# Mutating a nanobody against a TfoX/Sxy family protein

Our target was a TfoX/Sxy family protein from Pseudomonadota: MTPSTEYTEYVLEFLEPIGPVRTGRFFGGVGISYGAVQFAMIMGNSLYFAVDEGSRKKYEQAGMQPFSYMTKKGRIHVRRYFELPEDILADSEQLRLWARESMQVASKTKQSDKPVNQPRLKQRVG

Here is the starting nanobody, numbered sequentially along its chain: EVQLVESGGRLVRTGGSLRLSCAASGDTFRIYRTGWFRQAPGKEREVVAEIMGAPEMIWHADFVKGRFTISRDNAKNTVYLQMNSLKPEDTAVYYCAANLNEYNFAGFDHWGQGTQVTVSS

The two are predicted to dock like this:
């Protein structure tokens, strides 16, 4: 479901003090990046942060669910993205801490998502 | 480097079917996300569907839901767009695009040259 412009602007206002974030299309929603690292996304009118096994616990303890969507084979849960609690979004100090954690997680997750059995790569200039 | 080449575009009748292919070559292990886009004459380029494998995610735009299906064959480094129940409004150049950034970048880094799909009445 496409996020509303109003909700997207609302989220971005809370994130602005954290630093320069960028947005872009991401699977029918909005991907939110700090530098080159996408650490968050908006799907429908919900904000999700990237998590790993360690950081996921506090999201689960807050009663948050992973992003999910329906396919012909059933519902797919994307356990790398959990909904951010509203009380965290509304607390600028906590939001900054959770966002920074999510940025660190997202950096590590991108490295671990590389395909297995690939030969060592020539570095790209630039 | 990664190169993307679309194929399969042609003239078809309304109600017909067509499968587009996006073949990737080069450093294909760096591809994290692939999308299909289209651009009709005088229109802005628009996203049709997206796919990625880690985490597994698939999405289709509302204007093609139930008619188009994106899929991936990892062994062939190829992403497909199966297009059914074609309408004249689907006439466009179809592009595939990929995100090759080593970080989870929200944009698309690489684009194919496009394949023309024309749907006649």
């Amino acid at each position: 479901m496409t996020p509303s412009t109003e909700y997207t602007e609302y989220v971005l206002e809370f994130l602005e003090p954290i630093g320069p974030v960028r947005t872009g299309r991401f699977f029918g929603g909005v991907g939110i990046s700090y530098g080159a690292v996408q650490f968050a996304m908006i799907m429908g009118n919900s904000l999700y942060f990237a998590v790993d096994e360690g950081s996921r616990k506090k999201y689960e303890q807050a009663g948050m669910q992973p992003f999910s969507y329906m396919t012909k084979k059933g519902r797919i849960h994307v356990r790398r993205y959990f909904e951010l609690p509203e009380d965290i979004l509304a607390d600028s100090e906590q939001l900054r801490l959770w966002a920074r954690e999510s940025m660190q997680v997202a950096s590590k997750t991108k490295q671990s998502d590389k395909p297995v059995n690939q030969p060592r790569l020539k570095q790209r200039v630039g | 480097e990664v190169q993307l080449v679309e194929s399969g575009g042609r003239l078809v009748r309304t109600g017909g079917s067509l499968r587009l292919s996006c073949a990737a070559s080069g450093d294909t292990f760096r591809i994290y996300r692939t999308g299909w886009f289209r651009q009709a004459p005088g229109k802005e380029r628009e996203v049709v569907a997206e796919i990625m494998g880690a985490p597994e995610m698939i999405w289709h735009a509302d204007f093609v839901k139930g008619r188009f299906t994106i899929s991936r064959d990892n062994a062939k480094n190829t992403v497909y767009l199966q297009m059914n129940s074609l309408k004249p409004e689907d006439t466009a150049v179809y592009y595939c695009a990929a995100n090759l950034n080593e970080y989870n970048f929200a944009g698309f880094d690489h684009w194919g040259q496009g394949t023309q799909v024309t749907v006649s009445s």

Every structure and binding effect here was computed, so take them as plausible estimates, not measurements.

## Step 1: Y103H

We began in the binder's CDR3 with Y103H, and predicted affinity increased. The tyrosine had only grazed target V37, and the histidine grazed target A36 and V37 in a shifted pose. Such faint contacts did not explain the gain, but this design became the incumbent, the best so far and the base for further mutations.

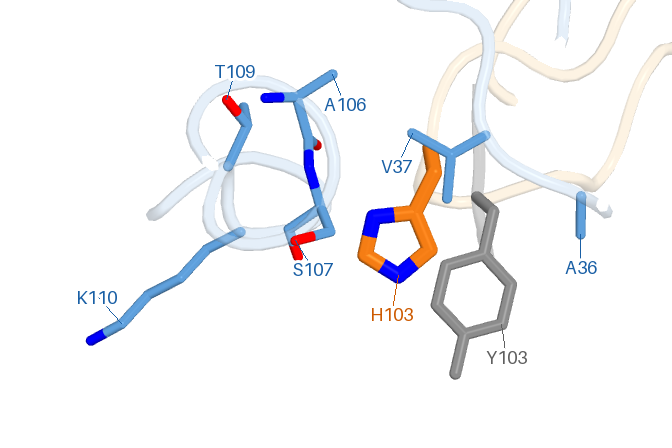
Y103H near target A36, V37 and K110, with the old side chain gray, the new one orange and target residues blue. Throughout, dashed lines are the polar contacts of just the one model drawn; only those that persist from model to model count as bonds in the text.

## Step 2: F29L

Next came F29L in CDR1, which ranked lower and was dropped. Phenylalanine had rested against target P115, whereas leucine hardly reached it, and the pose moved. Aromatic faces often stack well on proline, so losing the ring probably mattered.

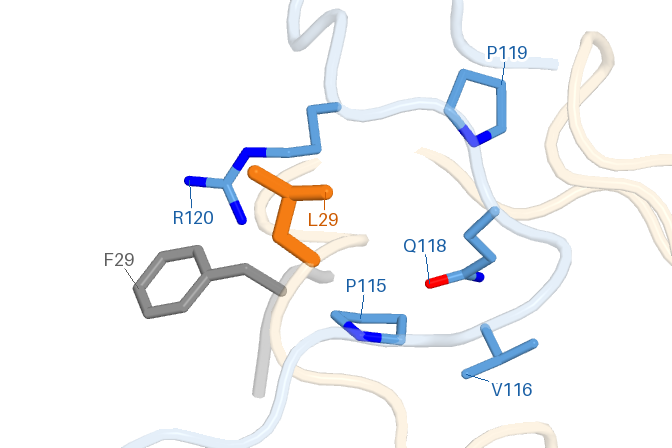
F29L beside target P115 and V116.

## Step 3: H103W

Back in CDR3, H103W had a negative predicted effect. The binder shifted, trading light contact with target A36 and V37 for equally light contact with A36 and K110. Perhaps this spot preferred the smallest of the three rings tried. We kept histidine.

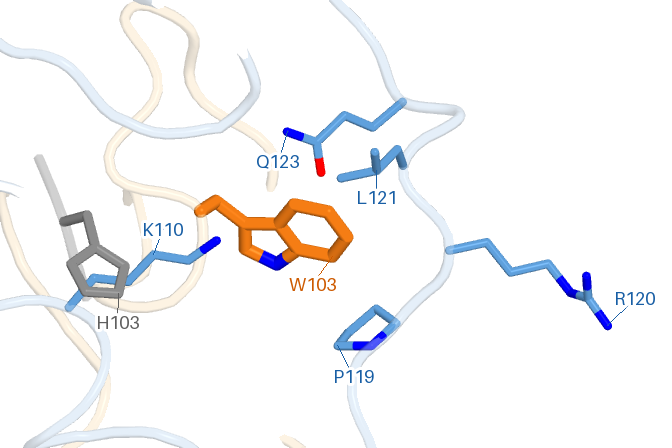
H103W near target K110 and R120, with the old binder laid onto the new pose.

## Step 4: I31L+E50Y

With I31L+E50Y, computed binding went down sharply. In CDR1, I31 had no stable partner, but E50 in CDR2 had lain against target F27 and hydrogen-bonded to its backbone. The variant could not be placed reliably and was discarded. Replacing that glutamate with a bulky ring was the likelier cause, although neither mutation was tested alone.

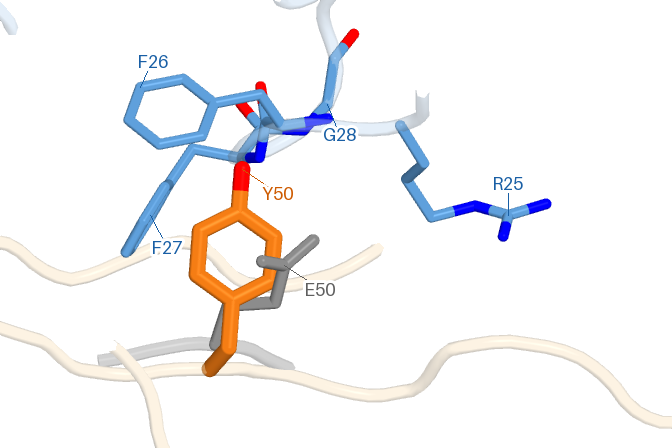
E50Y near target R25 to G28, with the variant laid onto the earlier pose.

## Step 5: F29L+Y32F

The CDR1 pair F29L+Y32F was predicted to destabilize the complex. F29 had leaned on target P115 and Y32 on target Q111; in the altered pose, neither replacement held a steady contact. Since F29L had already ranked lower alone, we could not say what removing the tyrosine hydroxyl added. The incumbent stayed.

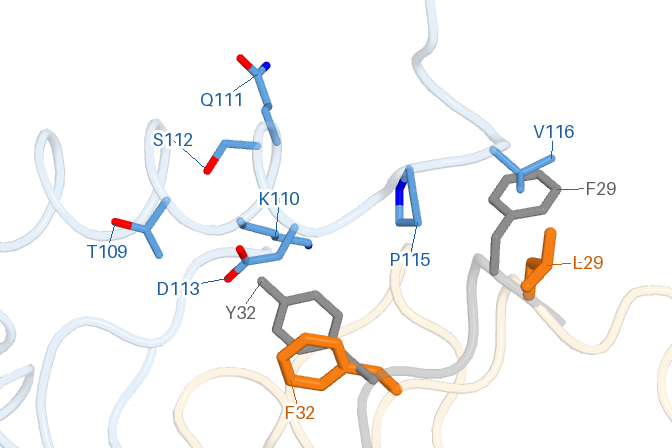
F29L+Y32F alongside target Q111, D113 and P115.

## Step 6: M52R

M52R, in CDR2, ranked far lower and was set aside. Methionine had nestled against target F26 and F27, while arginine kept only F27. The pose changed, and a new contact between binder N104 and target K110 did not compensate. Presumably a charged group was a poor match for two nonpolar rings.

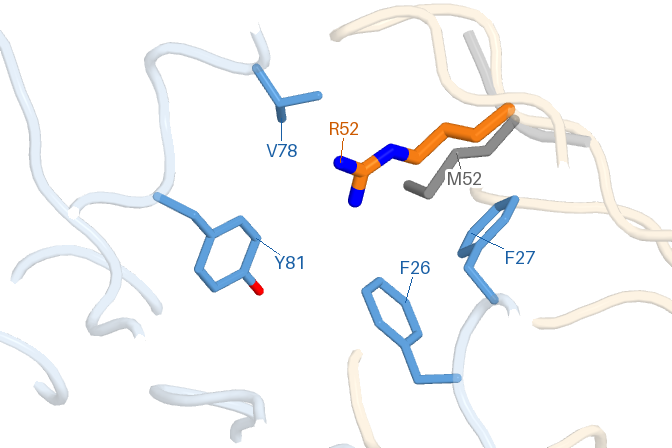
M52R with target F26, F27, V78 and Y81.

## Step 7: E50A+I51H

Predicted affinity decreased steeply for E50A+I51H, also in CDR2. Alanine could not supply glutamate's side-chain hydrogen bond to the backbone of target F27, a residue that binder I51 had merely brushed. No trustworthy pose emerged, so the incumbent remained. Suspicion again fell on E50, though again a second mutation clouded the comparison.

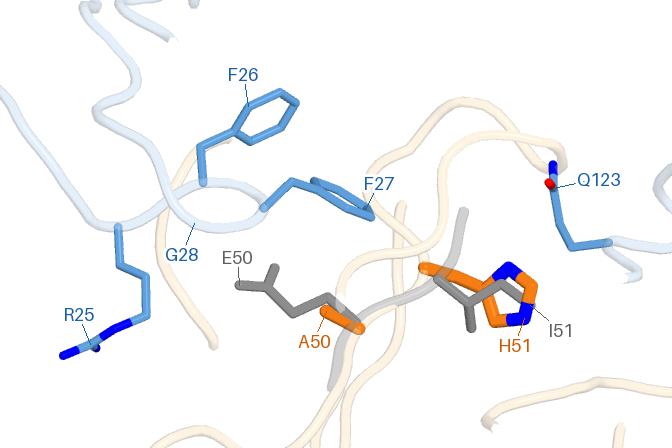
E50A+I51H near target F26 and F27, with the variant superposed on the earlier pose.

## Step 8: Y32E+R33Q

In CDR1, Y32E+R33Q had a strongly negative predicted effect and was rejected. Y32 had contacted target Q111, while R33 had stretched over target F26 and F27 and hydrogen-bonded to the backbone of target R25. Arginine can lie against aromatic rings while donating hydrogen bonds, and the shorter, neutral glutamine may not have managed both. With a paired change and no dependable pose, that remained a guess.

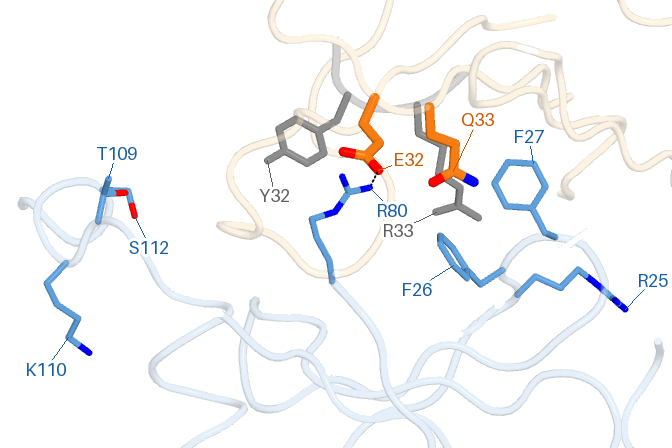
Y32E+R33Q with target R25, F26, F27 and S112.

## Step 9: F29E

F29E, in CDR1, sent computed binding far down. Glutamate lost the contact with target P115 and found no lasting substitute. As the binder moved, its R33 lost the hydrogen bond to target R25, and its P55 left target V78 and R80. The ring had apparently helped hold the wider pose, with a charge an even poorer replacement than leucine. F29 stayed.

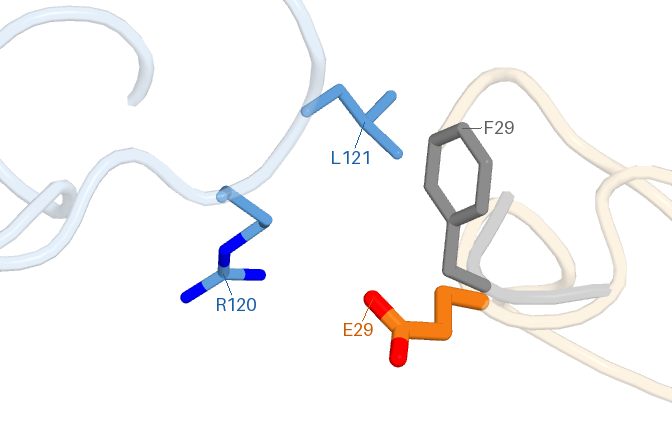
F29E near target R120 and L121, with the old binder laid onto the new pose.

## Step 10: Y32V+E56R

Then came Y32V+E56R, spanning CDR1 and CDR2, which ranked higher. Valine kept tyrosine's contact with target Q111 and added a backbone-to-backbone hydrogen bond with target D113. R56, like glutamate before it, bonded to target Y69 through its backbone.

In the shifted pose, binder I31 settled against target D113, and binder G53 formed main-chain hydrogen bonds with target S112 and D113. The smaller valine may have let the backbones approach, but we could credit only the pair. Both mutations joined the incumbent.

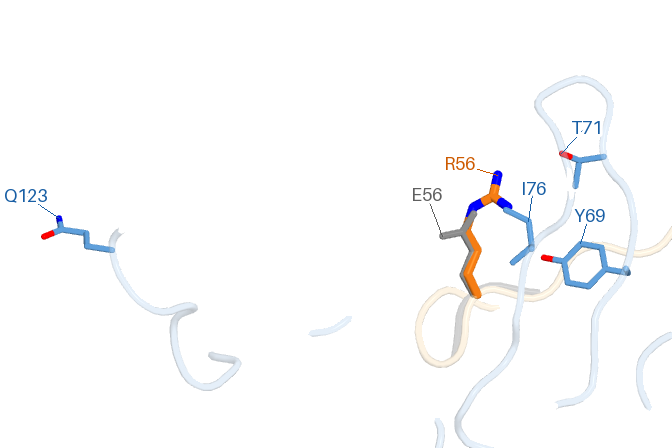
E56R beside target Y69, T71 and I76.

## Step 11: A54S+A106F

A54S+A106F was predicted to stabilize the complex, and both mutations were carried forward. In CDR2, serine preserved alanine's backbone hydrogen bond with target S112. In CDR3, alanine had only skimmed target T23 and G24, whereas phenylalanine packed against target T23, G24, F26, G31, I32, S33 and Q38. Binder M57 also picked up target M41.

Why might a ring suit these strands? Glycines have no side chain, so they can leave a shallow hollow for a flat group. That made A106F the likelier contributor, though it was not isolated.

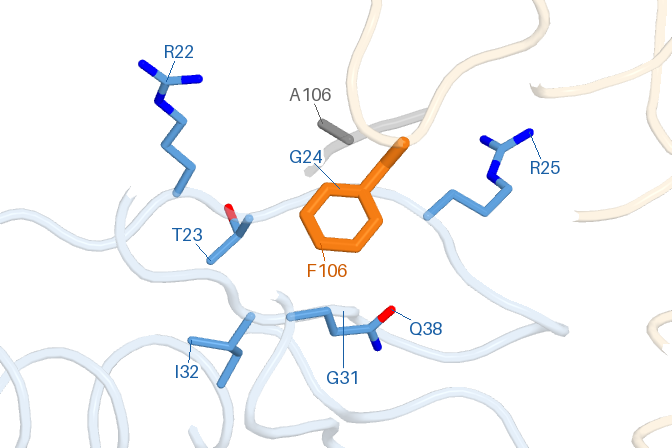
A106F among target T23, G24, G31, I32 and Q38.

## Step 12: S54D+W59E

For S54D+W59E in CDR2, predicted affinity decreased greatly. Aspartate kept the backbone bond to target S112 and even added a salt bridge to target R80 and contact with V116. But tryptophan had covered target F27 and G28, and glutamate reached only F27. Binder E50 also lost its hydrogen bond to target F27, and binder M57 let go of target F26 and M41. Disturbing the aromatic patch seemingly cost more than a salt bridge could repay. Neither mutation was kept.

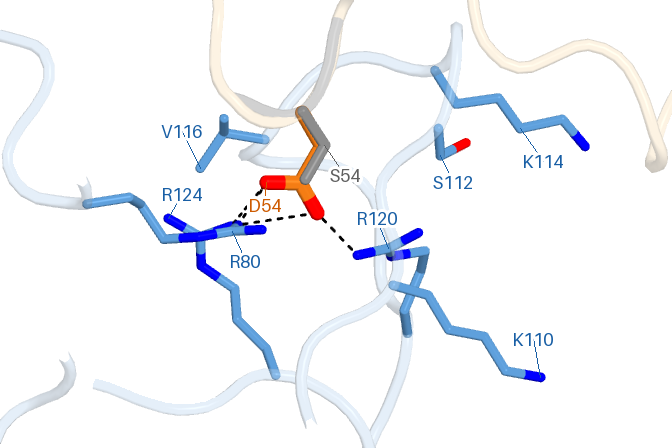
S54D with target R80, S112 and V116.

## Step 13: M57W

M57W, again in CDR2, ranked far below the incumbent. Methionine had fitted among target F26, F27, M41, F67 and V78; with tryptophan, the binder's placement became uncertain. This hydrophobic pocket probably had room for a flexible chain but not a rigid double ring, and methionine stayed.

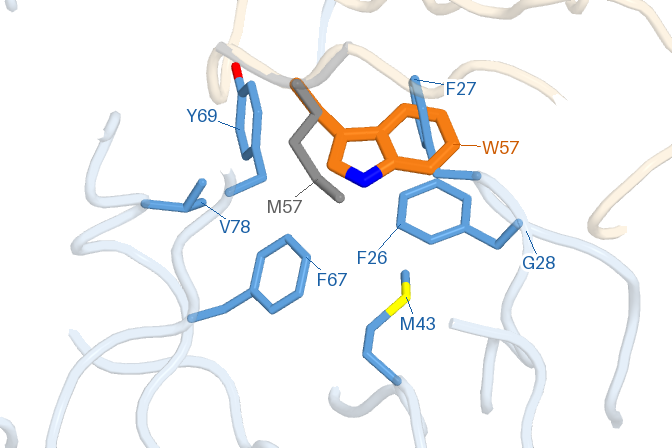
M57W among target F26, F27, F67 and V78, with the variant laid onto the earlier pose.

## Step 14: I31H+M52L

Computed binding went down with I31H+M52L. In CDR1, isoleucine had both packing and a backbone hydrogen bond with target D113, which histidine scarcely touched. In CDR2, leucine retained target F27 but lost methionine's contacts with target F26 and Q111.

The binder repositioned, and although its E102 gained a hydrogen bond to target K110, its V32 lost target Q111 and D113, and its G53 lost the bond to target S112. Either mutation might have loosened this backbone pairing. We kept neither.

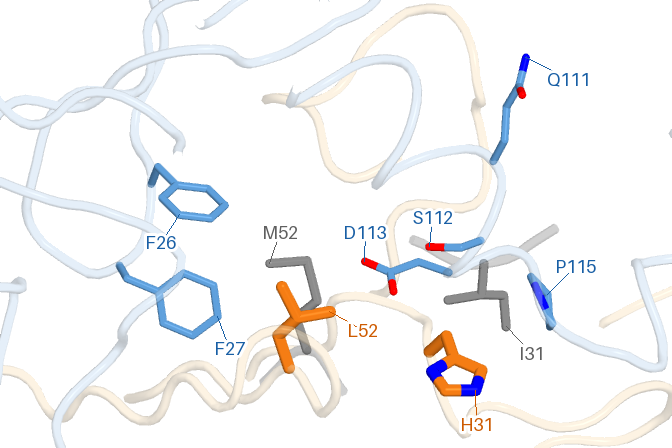
I31H+M52L with target F26, F27, Q111 and D113.

## Step 15: I51Y+F106L

The predicted effect of I51Y+F106L was negative, leaving the incumbent in place. Position 51 in CDR2 stayed marginal, glancing off target F27 and D113 before and only F27 afterward. In CDR3, leucine swapped phenylalanine's broad footprint for just target R22 and T23. As the pose moved, binder E102 met target K110, but binder I31 and V32 lost their bonds to target D113. This fitted a preference for a flat ring at 106, without excluding a cost from I51Y.

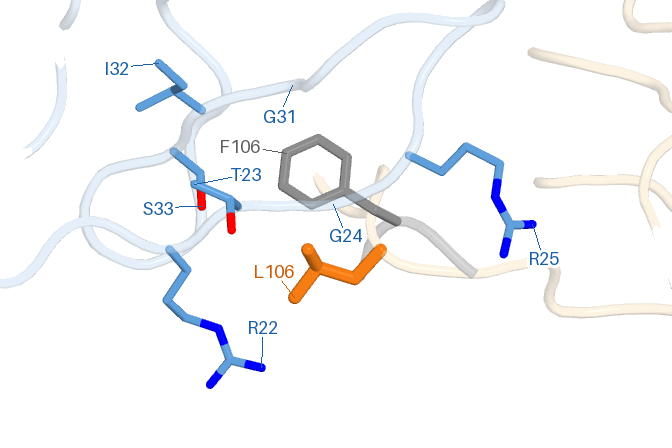
F106L near target R22, T23, G24 and S33.

## What this target wants from a binder

The best design came from step 11. It carried Y32V+A54S+E56R+Y103H+A106F, ranked far above the start and had a confidently predicted interface.

Here is its sequence: EVQLVESGGRLVRTGGSLRLSCAASGDTFRIVRTGWFRQAPGKEREVVAEIMGSPRMIWHADFVKGRFTISRDNAKNTVYLQMNSLKPEDTAVYYCAANLNEHNFFGFDHWGQGTQVTVSS

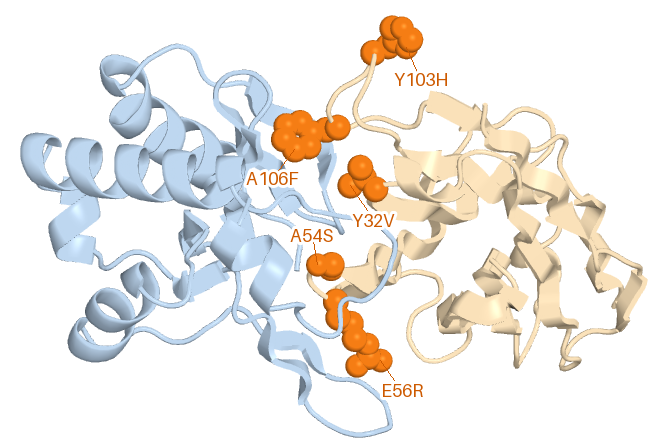
The whole final complex, with the target pale blue, the binder pale orange and side chains that differ from the start as orange spheres.

So what did the predictions favor? First, a close fit around target F26 and F27. The binder supplied flexible, nonpolar methionines at 52 and 57, a broad tryptophan at 59, and R33 and E50 to hydrogen-bond with the target backbone. Second, they favored main-chain pairing with target S112 and D113 through binder positions 31, 32, 53 and 54, seen with isoleucine at 31 and small residues at the others. Third, they appeared to favor an aromatic ring at binder 106, over target G24 and G31. Histidine did best at binder 103, for unclear reasons, and phenylalanine at 29, although it was no longer a main contact in the final pose.

The predictions argued against charge at binder 29 or 52, leucine at 29, and tryptophan at 57 or 103. Paired mutations also suggested leaving binder R33, E50 and W59 alone. Above all, they favored protecting the fit around the target's phenylalanine pair, because new contacts elsewhere never made up for disturbing it.